User: The target is a DUF2384 domain-containing protein from Microvirga: MSAAPAASIQSHDAAIVAKAVSRAAERLGLPGKVLGATIGLSEPSISRLKKGSYVLAPDSKSFELAILFLRAYRSLDAIVGGDATVAGRWLNSFNTALNARPVDAIQRITGLYQIIEYLDSRRAPL

The starting binder is a nanobody: QVQLQQSGGGLVQAGGSLRLSCAASGRTSSINADGWFRQAPGKEREFVGGIVRKLAAATYADSVRGRFTISRDDAKATVYLQMNSLKPEDTAVYYCATILRPRKVGIEENYDIWGQGTQVTVSS

Computed backbone of the complex, before any changes:
């Protein structure tokens, strides 16, 4: 079996994921430090990611965290009807169901999972 | 179909507080978001604040942020606008409105159902 097409697809997917992460963070107003803590990258690496010069390796833990972050973002965006301002306000407000501000919770892997579950349960009626 | 009935307006001195109510009836489970707008004499109607029900997430116009708060009582199917530190510039007819599907709360044209309006007058 050939590995060349799979490697090419993974490299293209990595660029798409990096770009999507950068766009979601910008729309949500996430500081680079917060995004870095969320997907496991240093602030200099986040700066390079936003410029398109950081290679987010598909087999890395940061890539896995980036995918989870995007899943959370997509659910949030769907719930607010594309209103990034409302989404940002929600992220920065204390949430009693989570016992945390969502923006703080996403910086820990357990909190990121809690956010995904919270948002998935509230996205679109049955 | 959803109907909205407003109450709670009136005359208040500057620095005072009022709470506006907007009671919904009918198929209220279909409401995605609630909004408050106001129209001062001789001016266009403007957004005051809105709340997305599924997240209890609110946003406010800059002119009222920190002074006004939107809340809901699900048991009474009522949304409230708590207005504190009122200024003469807050004098207007206030309208509540609802959006029946996920759309931006700050855009007047996204609102499907409107309340009748209530007058708020803030004297100096």
């Amino acid at each position: 079996m050939s590995a060349a097409p799979a490697a090419s697809i993974q490299s293209h997917d990595a660029a798409i994921v990096a770009k999507a992460v950068s766009r979601a963070a910008e729309r949500l107003g996430l500081p680079g430090k917060v995004l870095g803590a969320t997907i496991g990258l240093s602030e200099p690496s986040i700066s390079r990611l936003k410029k398109g010069s950081y290679v987010l390796a598909p087999d890395s833990k940061s890539f896995e965290l980036a995918i989870l972050f995007l899943r959370a973002y997509r659910s949030l965006d769907a719930i607010v009807g594309g209103d990034a301002t409302v989404a940002g306000r929600w992220l920065n407000s204390f949430n009693t169901a989570l016992n945390a501000r969502p923006v703080d919770a996403i910086q820990r892997i357990t909190g990121l999972y809690q956010i995904i579950e919270y948002l998935d349960s509230r996205r679109a009626p049955l | 179909q959803v109907q909205l009935q407003q109450s709670g307006g009136g005359l208040v001195q500057a620095g005072g507080s009022l709470r506006l109510s907007c009671a919904a009836s009918g198929r209220t489970s279909s409401i995605n978001a609630d909004g408050w707008f106001r129209q001062a004499p001789g001016k266009e109607r403007e957004f005051v604040g809105g709340i997305v029900r599924k997240l209890a997430a609110a946003t406010y116009a800059d002119s009222v942020r920190g002074r006004f708060t939107i809340s809901r009582d699900d048991a009474k199917a009522t949304v409230y606008l708590q207005m504190n530190s009122l200024k003469p510039e807050d004098t207007a007819v206030y309208y509540c409105a609802t959006i029946l599907r996920p759309r931006k709360v700050g855009i007047e044209e996204n609102y499907d159902i409107w309340g009748q309006g209530t007058q708020v007058t803030v004297s100096s």

Where do they meet?

Advisor: The site is largely helical, including the target's hydrophobic Ile79, Val86 and Trp90, with loop residues at Gly81 to Asp83 and at the C-terminus. In the binder's CDR2, Val52 and Thr59 rest against Val86, Leu55 against Ile79 and Trp90, and Ala57 against Trp90. In CDR3, Lys104 lies along Gly82 and Asp83, and the Val105 backbone hydrogen-bonds to Asp83. Framework Arg65 sits near the target's like-charged Arg89.

Numbering runs sequentially along each chain, without an antibody scheme. All structures and changes in binding here are computed, not measured.

User: What does the first step, Asn32Trp/Val105Thr, do to the binder?

Advisor: It is predicted to impair binding greatly. Asn32, in CDR1, only grazes the target's Ile79, while Val105 bonds to the target's Asp83. The variant has no reliable bound arrangement, so its contacts are unknown and neither mutation can be singled out.

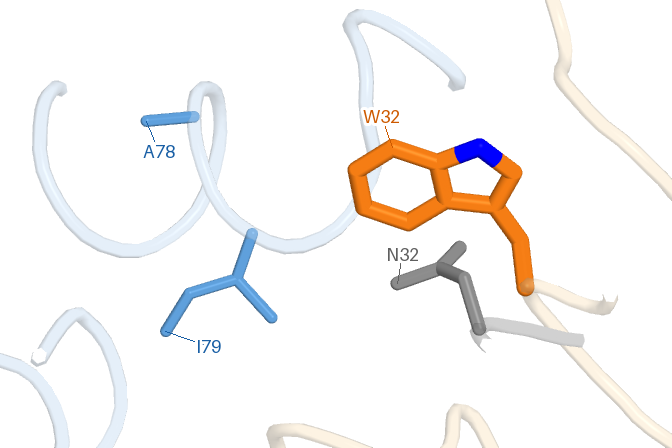
Asn32Trp, with the old side chain in gray, the new one in orange, and target residues Ala78 and Ile79 in blue. Only one of the repeated predictions is pictured each time, with dashes for its possible hydrogen bonds; the description keeps to bonds found in a majority of the models.

User: How about Ala58Met/Val105Arg?

Advisor: Predicted affinity is far lower. Beforehand, Ala58 hardly reaches the target's Arg89. An arginine at 105 might seem a natural partner for the target's acidic Asp83, but the variant cannot be placed with confidence, so nothing supports that pairing.

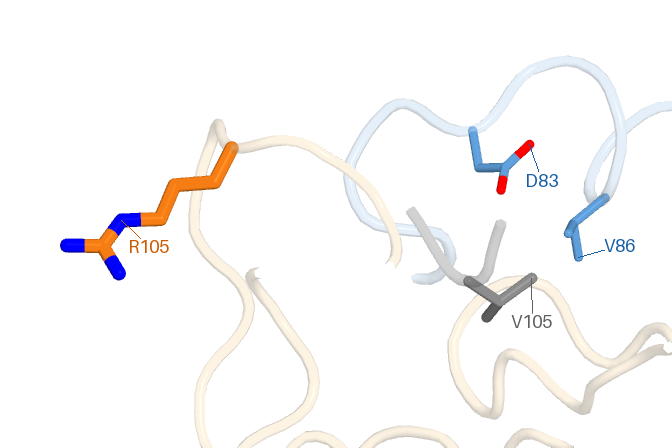
Val105Arg, laid onto the earlier design's pose, with target Asp83 and Val86.

User: And Lys54Glu?

Advisor: The modelled interaction gets weaker. Lys54 lightly brushes the target's Ile79 and its stretch from Arg122 to Pro125, whereas Glu54 makes a backbone hydrogen bond to Arg122. That bond and a negative charge near two arginines both look favorable, so the contacts do not explain the loss.

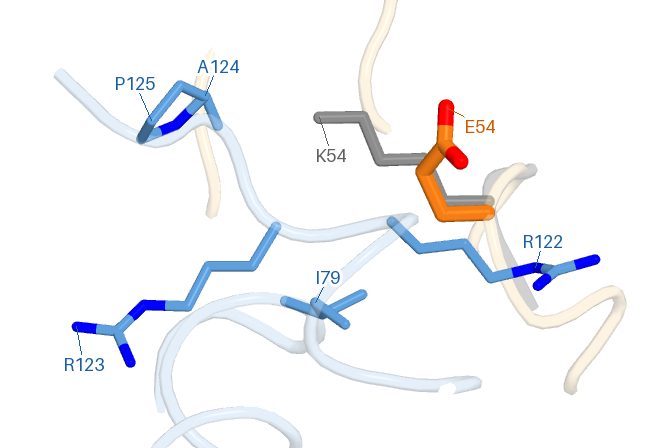
Lys54Glu with target Ile79, Arg122, Arg123, Ala124 and Pro125.

User: What happens with Lys104Asn?

Advisor: This variant is predicted to bind more weakly. Lysine lies against the target's Gly82 and Asp83, while asparagine keeps only Asp83. A long, positive side chain probably suits this acidic loop better than a short, neutral one.

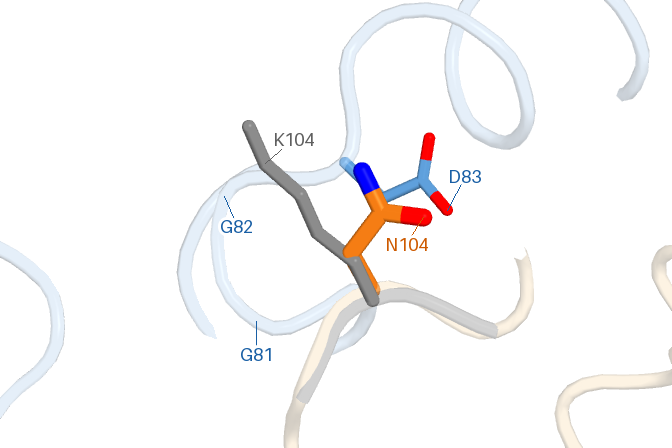
Lys104Asn with target Gly81, Gly82 and Asp83.

User: What does Val52Ile do?

Advisor: It brings a predicted loss. Valine sits against the target's Val86, but isoleucine only skims Ile79, Val80 and Val86, and the binder's Val105 loses its bond to Asp83. The extra carbon may shift how the nanobody sits.

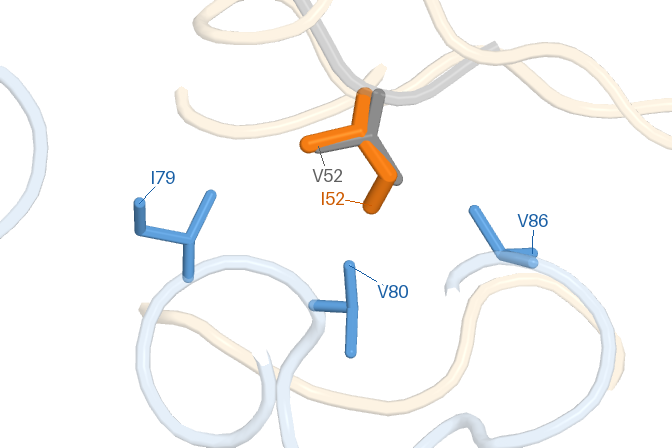
Val52Ile with target Ile79, Val80 and Val86.

User: How does Thr59His/Val105Gln fare?

Advisor: The predicted loss is large. The mutations replace residues that contact the target's Val86 and Asp83, and no dependable pose emerges. Both swap compact, branched side chains for longer polar ones, but their effects cannot be separated.

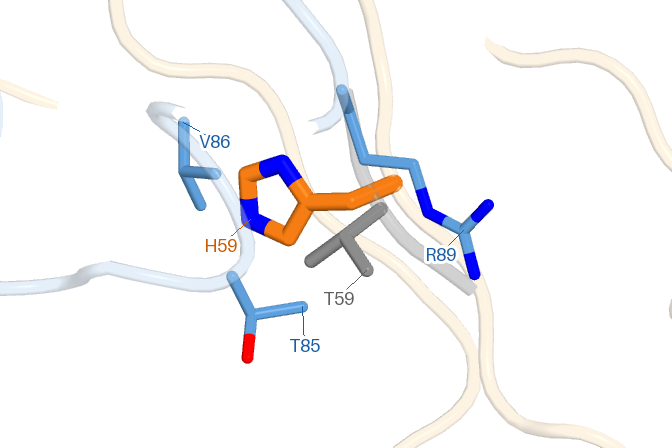
Thr59His, laid onto the earlier design's pose, with target Thr85, Val86 and Arg89.

User: What about Pro102Asn?

Advisor: Predicted affinity is lower. Pro102, in CDR3, has only glancing contact with the target's Ala78, Ile79 and Gly81, and asparagine adds a hydrogen bond to the Ala78 backbone. Proline restricts a loop's shape, which may be worth more here than the new bond.

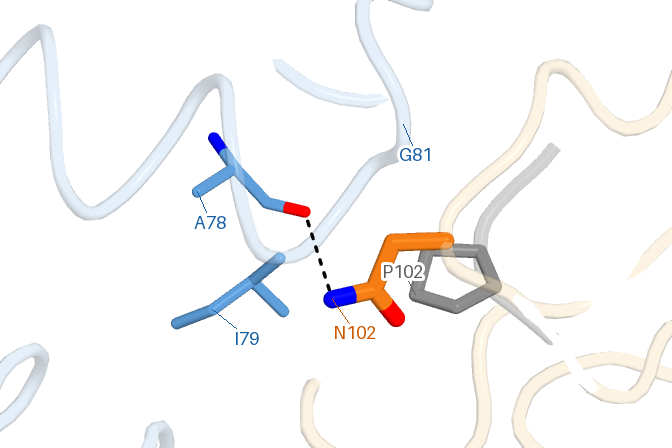
Pro102Asn with target Ala78, Ile79 and Gly81.

User: And Asn32Tyr/Lys54Tyr?

Advisor: The pair is predicted to impair binding severely, leaving the starting design as the running best. Both original residues graze the target's Ile79, with Lys54 also near its C-terminal stretch. There may be too little room for the aromatic rings, though without a trustworthy pose that is a guess.

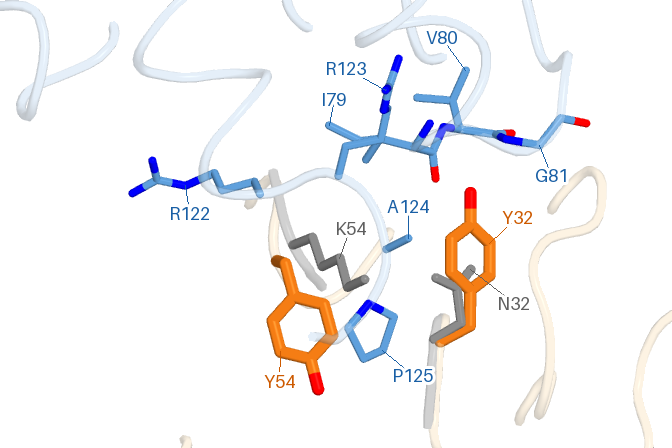
Asn32Tyr/Lys54Tyr, laid onto the earlier design's pose, with target Ile79 to Gly81 and Arg122 to Pro125.

User: What comes of Ala57Phe?

Advisor: It is predicted to improve binding and becomes the running best. Alanine reaches only the target's Trp90, whereas phenylalanine lies against Val86, Arg89, Trp90 and Ser93. The ring plausibly covers surface that a methyl group leaves exposed. This appears to outweigh the costs: the binder's Val52 and Thr59 ease away from Val86, and Val105 loses its bond to Asp83.

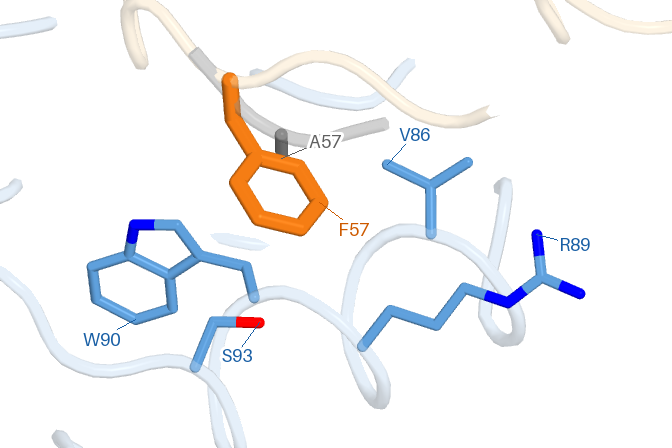
Ala57Phe with target Val86, Arg89, Trp90 and Ser93.

User: With Phe57 carried forward, what does Pro102Trp/Lys104Thr do?

Advisor: The modelled interaction gets much weaker. The step removes the proline near the target's Ala78 and the lysine against its Asp83, and the variant has no convincing placement. Added bulk, an altered loop and lost charge are all possible causes.

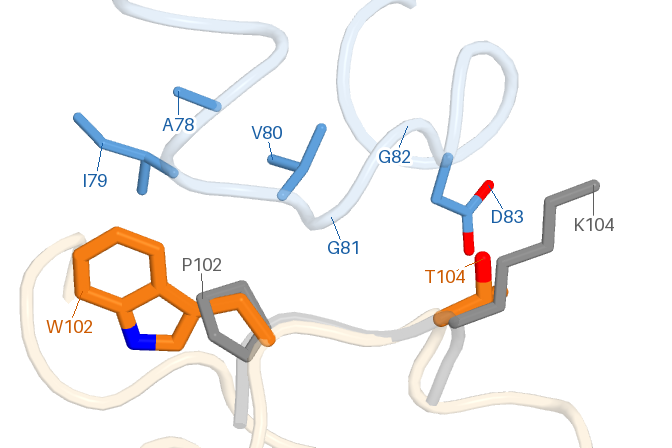
Pro102Trp/Lys104Thr, laid onto the earlier design's pose, with target Ala78 to Asp83.

User: How about Arg103Gln/Lys104Asn?

Advisor: This variant is predicted to bind far more weakly. Position 103 skims the target's Val80 and Gly81 with either side chain. Asn104 stays against Asp83 and even adds a hydrogen bond to it. Both mutations remove positive charge near that aspartate, which may matter more than the bond.

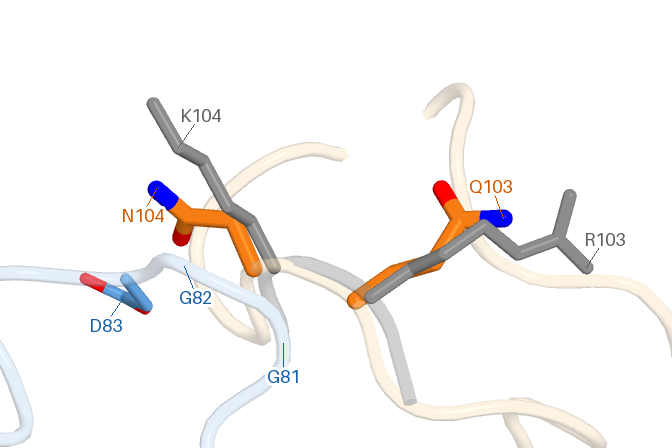
Arg103Gln/Lys104Asn with target Gly81, Gly82 and Asp83.

User: What follows from Phe57Ile/Pro102Asn?

Advisor: A predicted loss. Ile57 keeps the target's Arg89 and Trp90 but gives up Val86 and Ser93. Asn102 bonds to the Ala78 backbone and settles against Ala78 and Ile79. Elsewhere, the binder's Lys54 gains hydrogen bonding with Arg122, and Thr59 regains Val86. These additions apparently cannot make up for losing the ring, the proline or both.

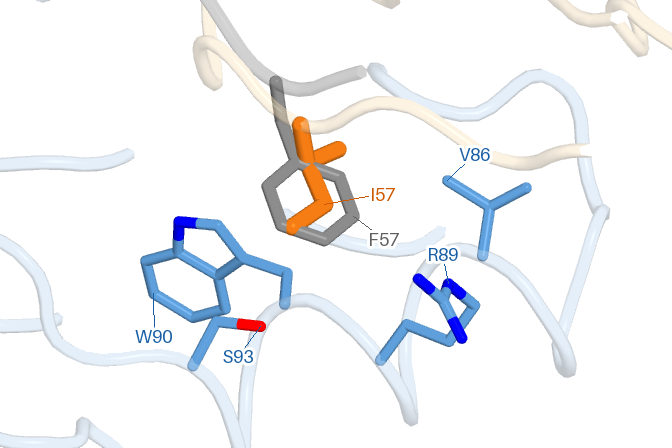
Phe57Ile with target Val86, Arg89, Trp90 and Ser93.

User: What does Lys104Asn do alone on the Phe57 design?

Advisor: Predicted affinity is much lower. Asparagine again keeps lysine's contact with the target's Asp83 and adds a hydrogen bond, while the binder's Lys54 gains a backbone bond to Arg122. A large loss therefore does not require Arg103Gln. As on the starting design, the likely reason is that a neutral amide cannot replace lysine's attraction to aspartate.

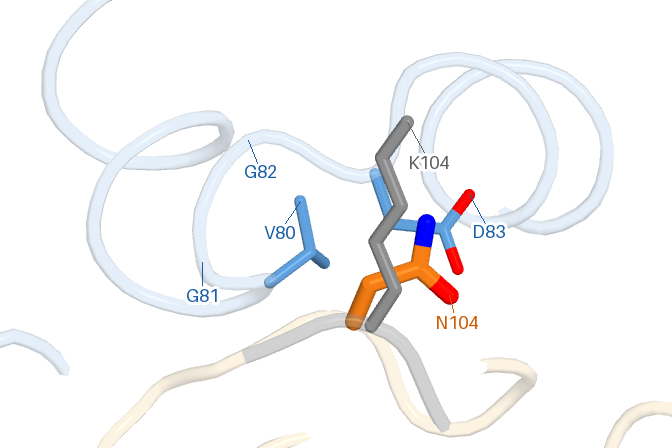
Lys104Asn with target Val80, Gly81, Gly82 and Asp83.

User: And Val52Ile/Leu100Gly?

Advisor: This design is predicted to bind more tightly, and both mutations join the running best. Val52 only brushes the target's Ile79 and Val86 in the Phe57 design, whereas Ile52 nestles against Val80. The binder's Lys54 gains a backbone bond to Arg122, and Thr59 returns to Val86. Position 100 has no lasting target contact as leucine or glycine, so any effect is presumably indirect. Since Val52Ile alone gives a predicted loss on the starting design, its value may depend on Phe57 or Gly100, or the gain may come from Gly100 itself.

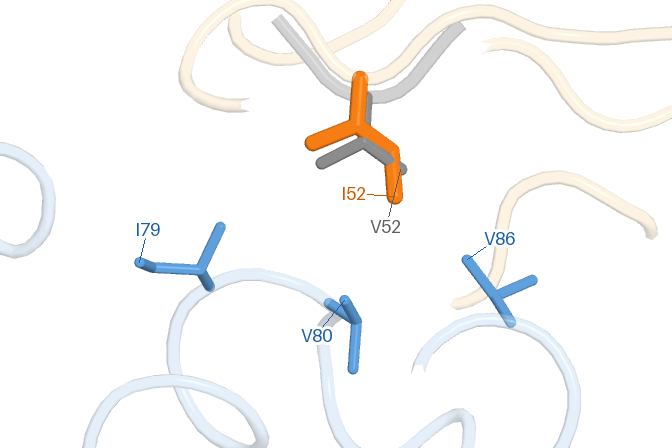
Val52Ile with target Ile79, Val80 and Val86.

User: What happens with Phe57Leu/Gly100Asn?

Advisor: The modelled interaction gets far weaker. Leu57 holds on to the target's Val86 and Trp90 but loses Arg89 and Ser93, and the binder's Thr59 slips off Val86. Asn100, like glycine, makes no persistent contact. Reduced coverage at 57 fits the isoleucine result, although a changed CDR3 shape could also contribute.

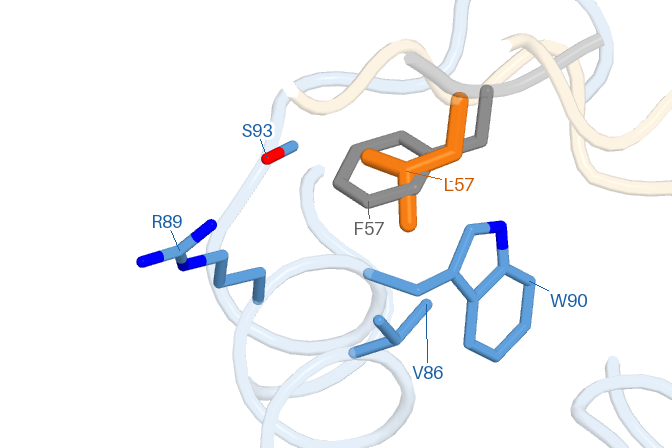
Phe57Leu with target Val86, Arg89, Trp90 and Ser93.

User: Which design is best overall?

Advisor: The one carrying Val52Ile/Ala57Phe/Leu100Gly, which has a confidently modelled interface and far higher predicted affinity than the start.

Its sequence is: QVQLQQSGGGLVQAGGSLRLSCAASGRTSSINADGWFRQAPGKEREFVGGIIRKLAFATYADSVRGRFTISRDDAKATVYLQMNSLKPEDTAVYYCATIGRPRKVGIEENYDIWGQGTQVTVSS

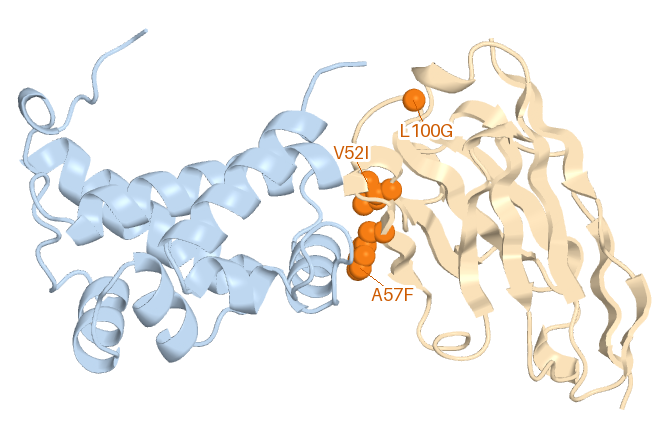
The whole final complex, with the target in pale blue, the binder in pale orange and the side chains that differ from the start as orange spheres.

User: What does this target want from a binder?

Advisor: The predictions favor a hydrophobic CDR2 face against the target's helices. The clearest preference is for an aromatic ring at binder position 57, spanning the target's Val86, Arg89, Trp90 and Ser93. Around it, the binder's Leu55 covers Ile79 and Trp90, Ile52 meets Val80, and Thr59 touches Val86 while hydrogen-bonding to Arg89. Leu55 is never varied, and Ile52 is favored only in company with Phe57 and Gly100.

At the edges, the predictions favor keeping the binder's lysines: Lys104 against the target's Asp83, and Lys54 along Arg122, hydrogen-bonding with that residue and the Ala124 backbone. They also favor proline at 102, perhaps for loop shape.

They disfavor a neutral residue at 104 and glutamate at 54. Aliphatic replacements for Phe57, large rings at 32 and substitutions at 105 also look risky, though each appears only in paired mutations. An added hydrogen bond is a poor guide here, since several variants gain one and are still predicted to bind more weakly.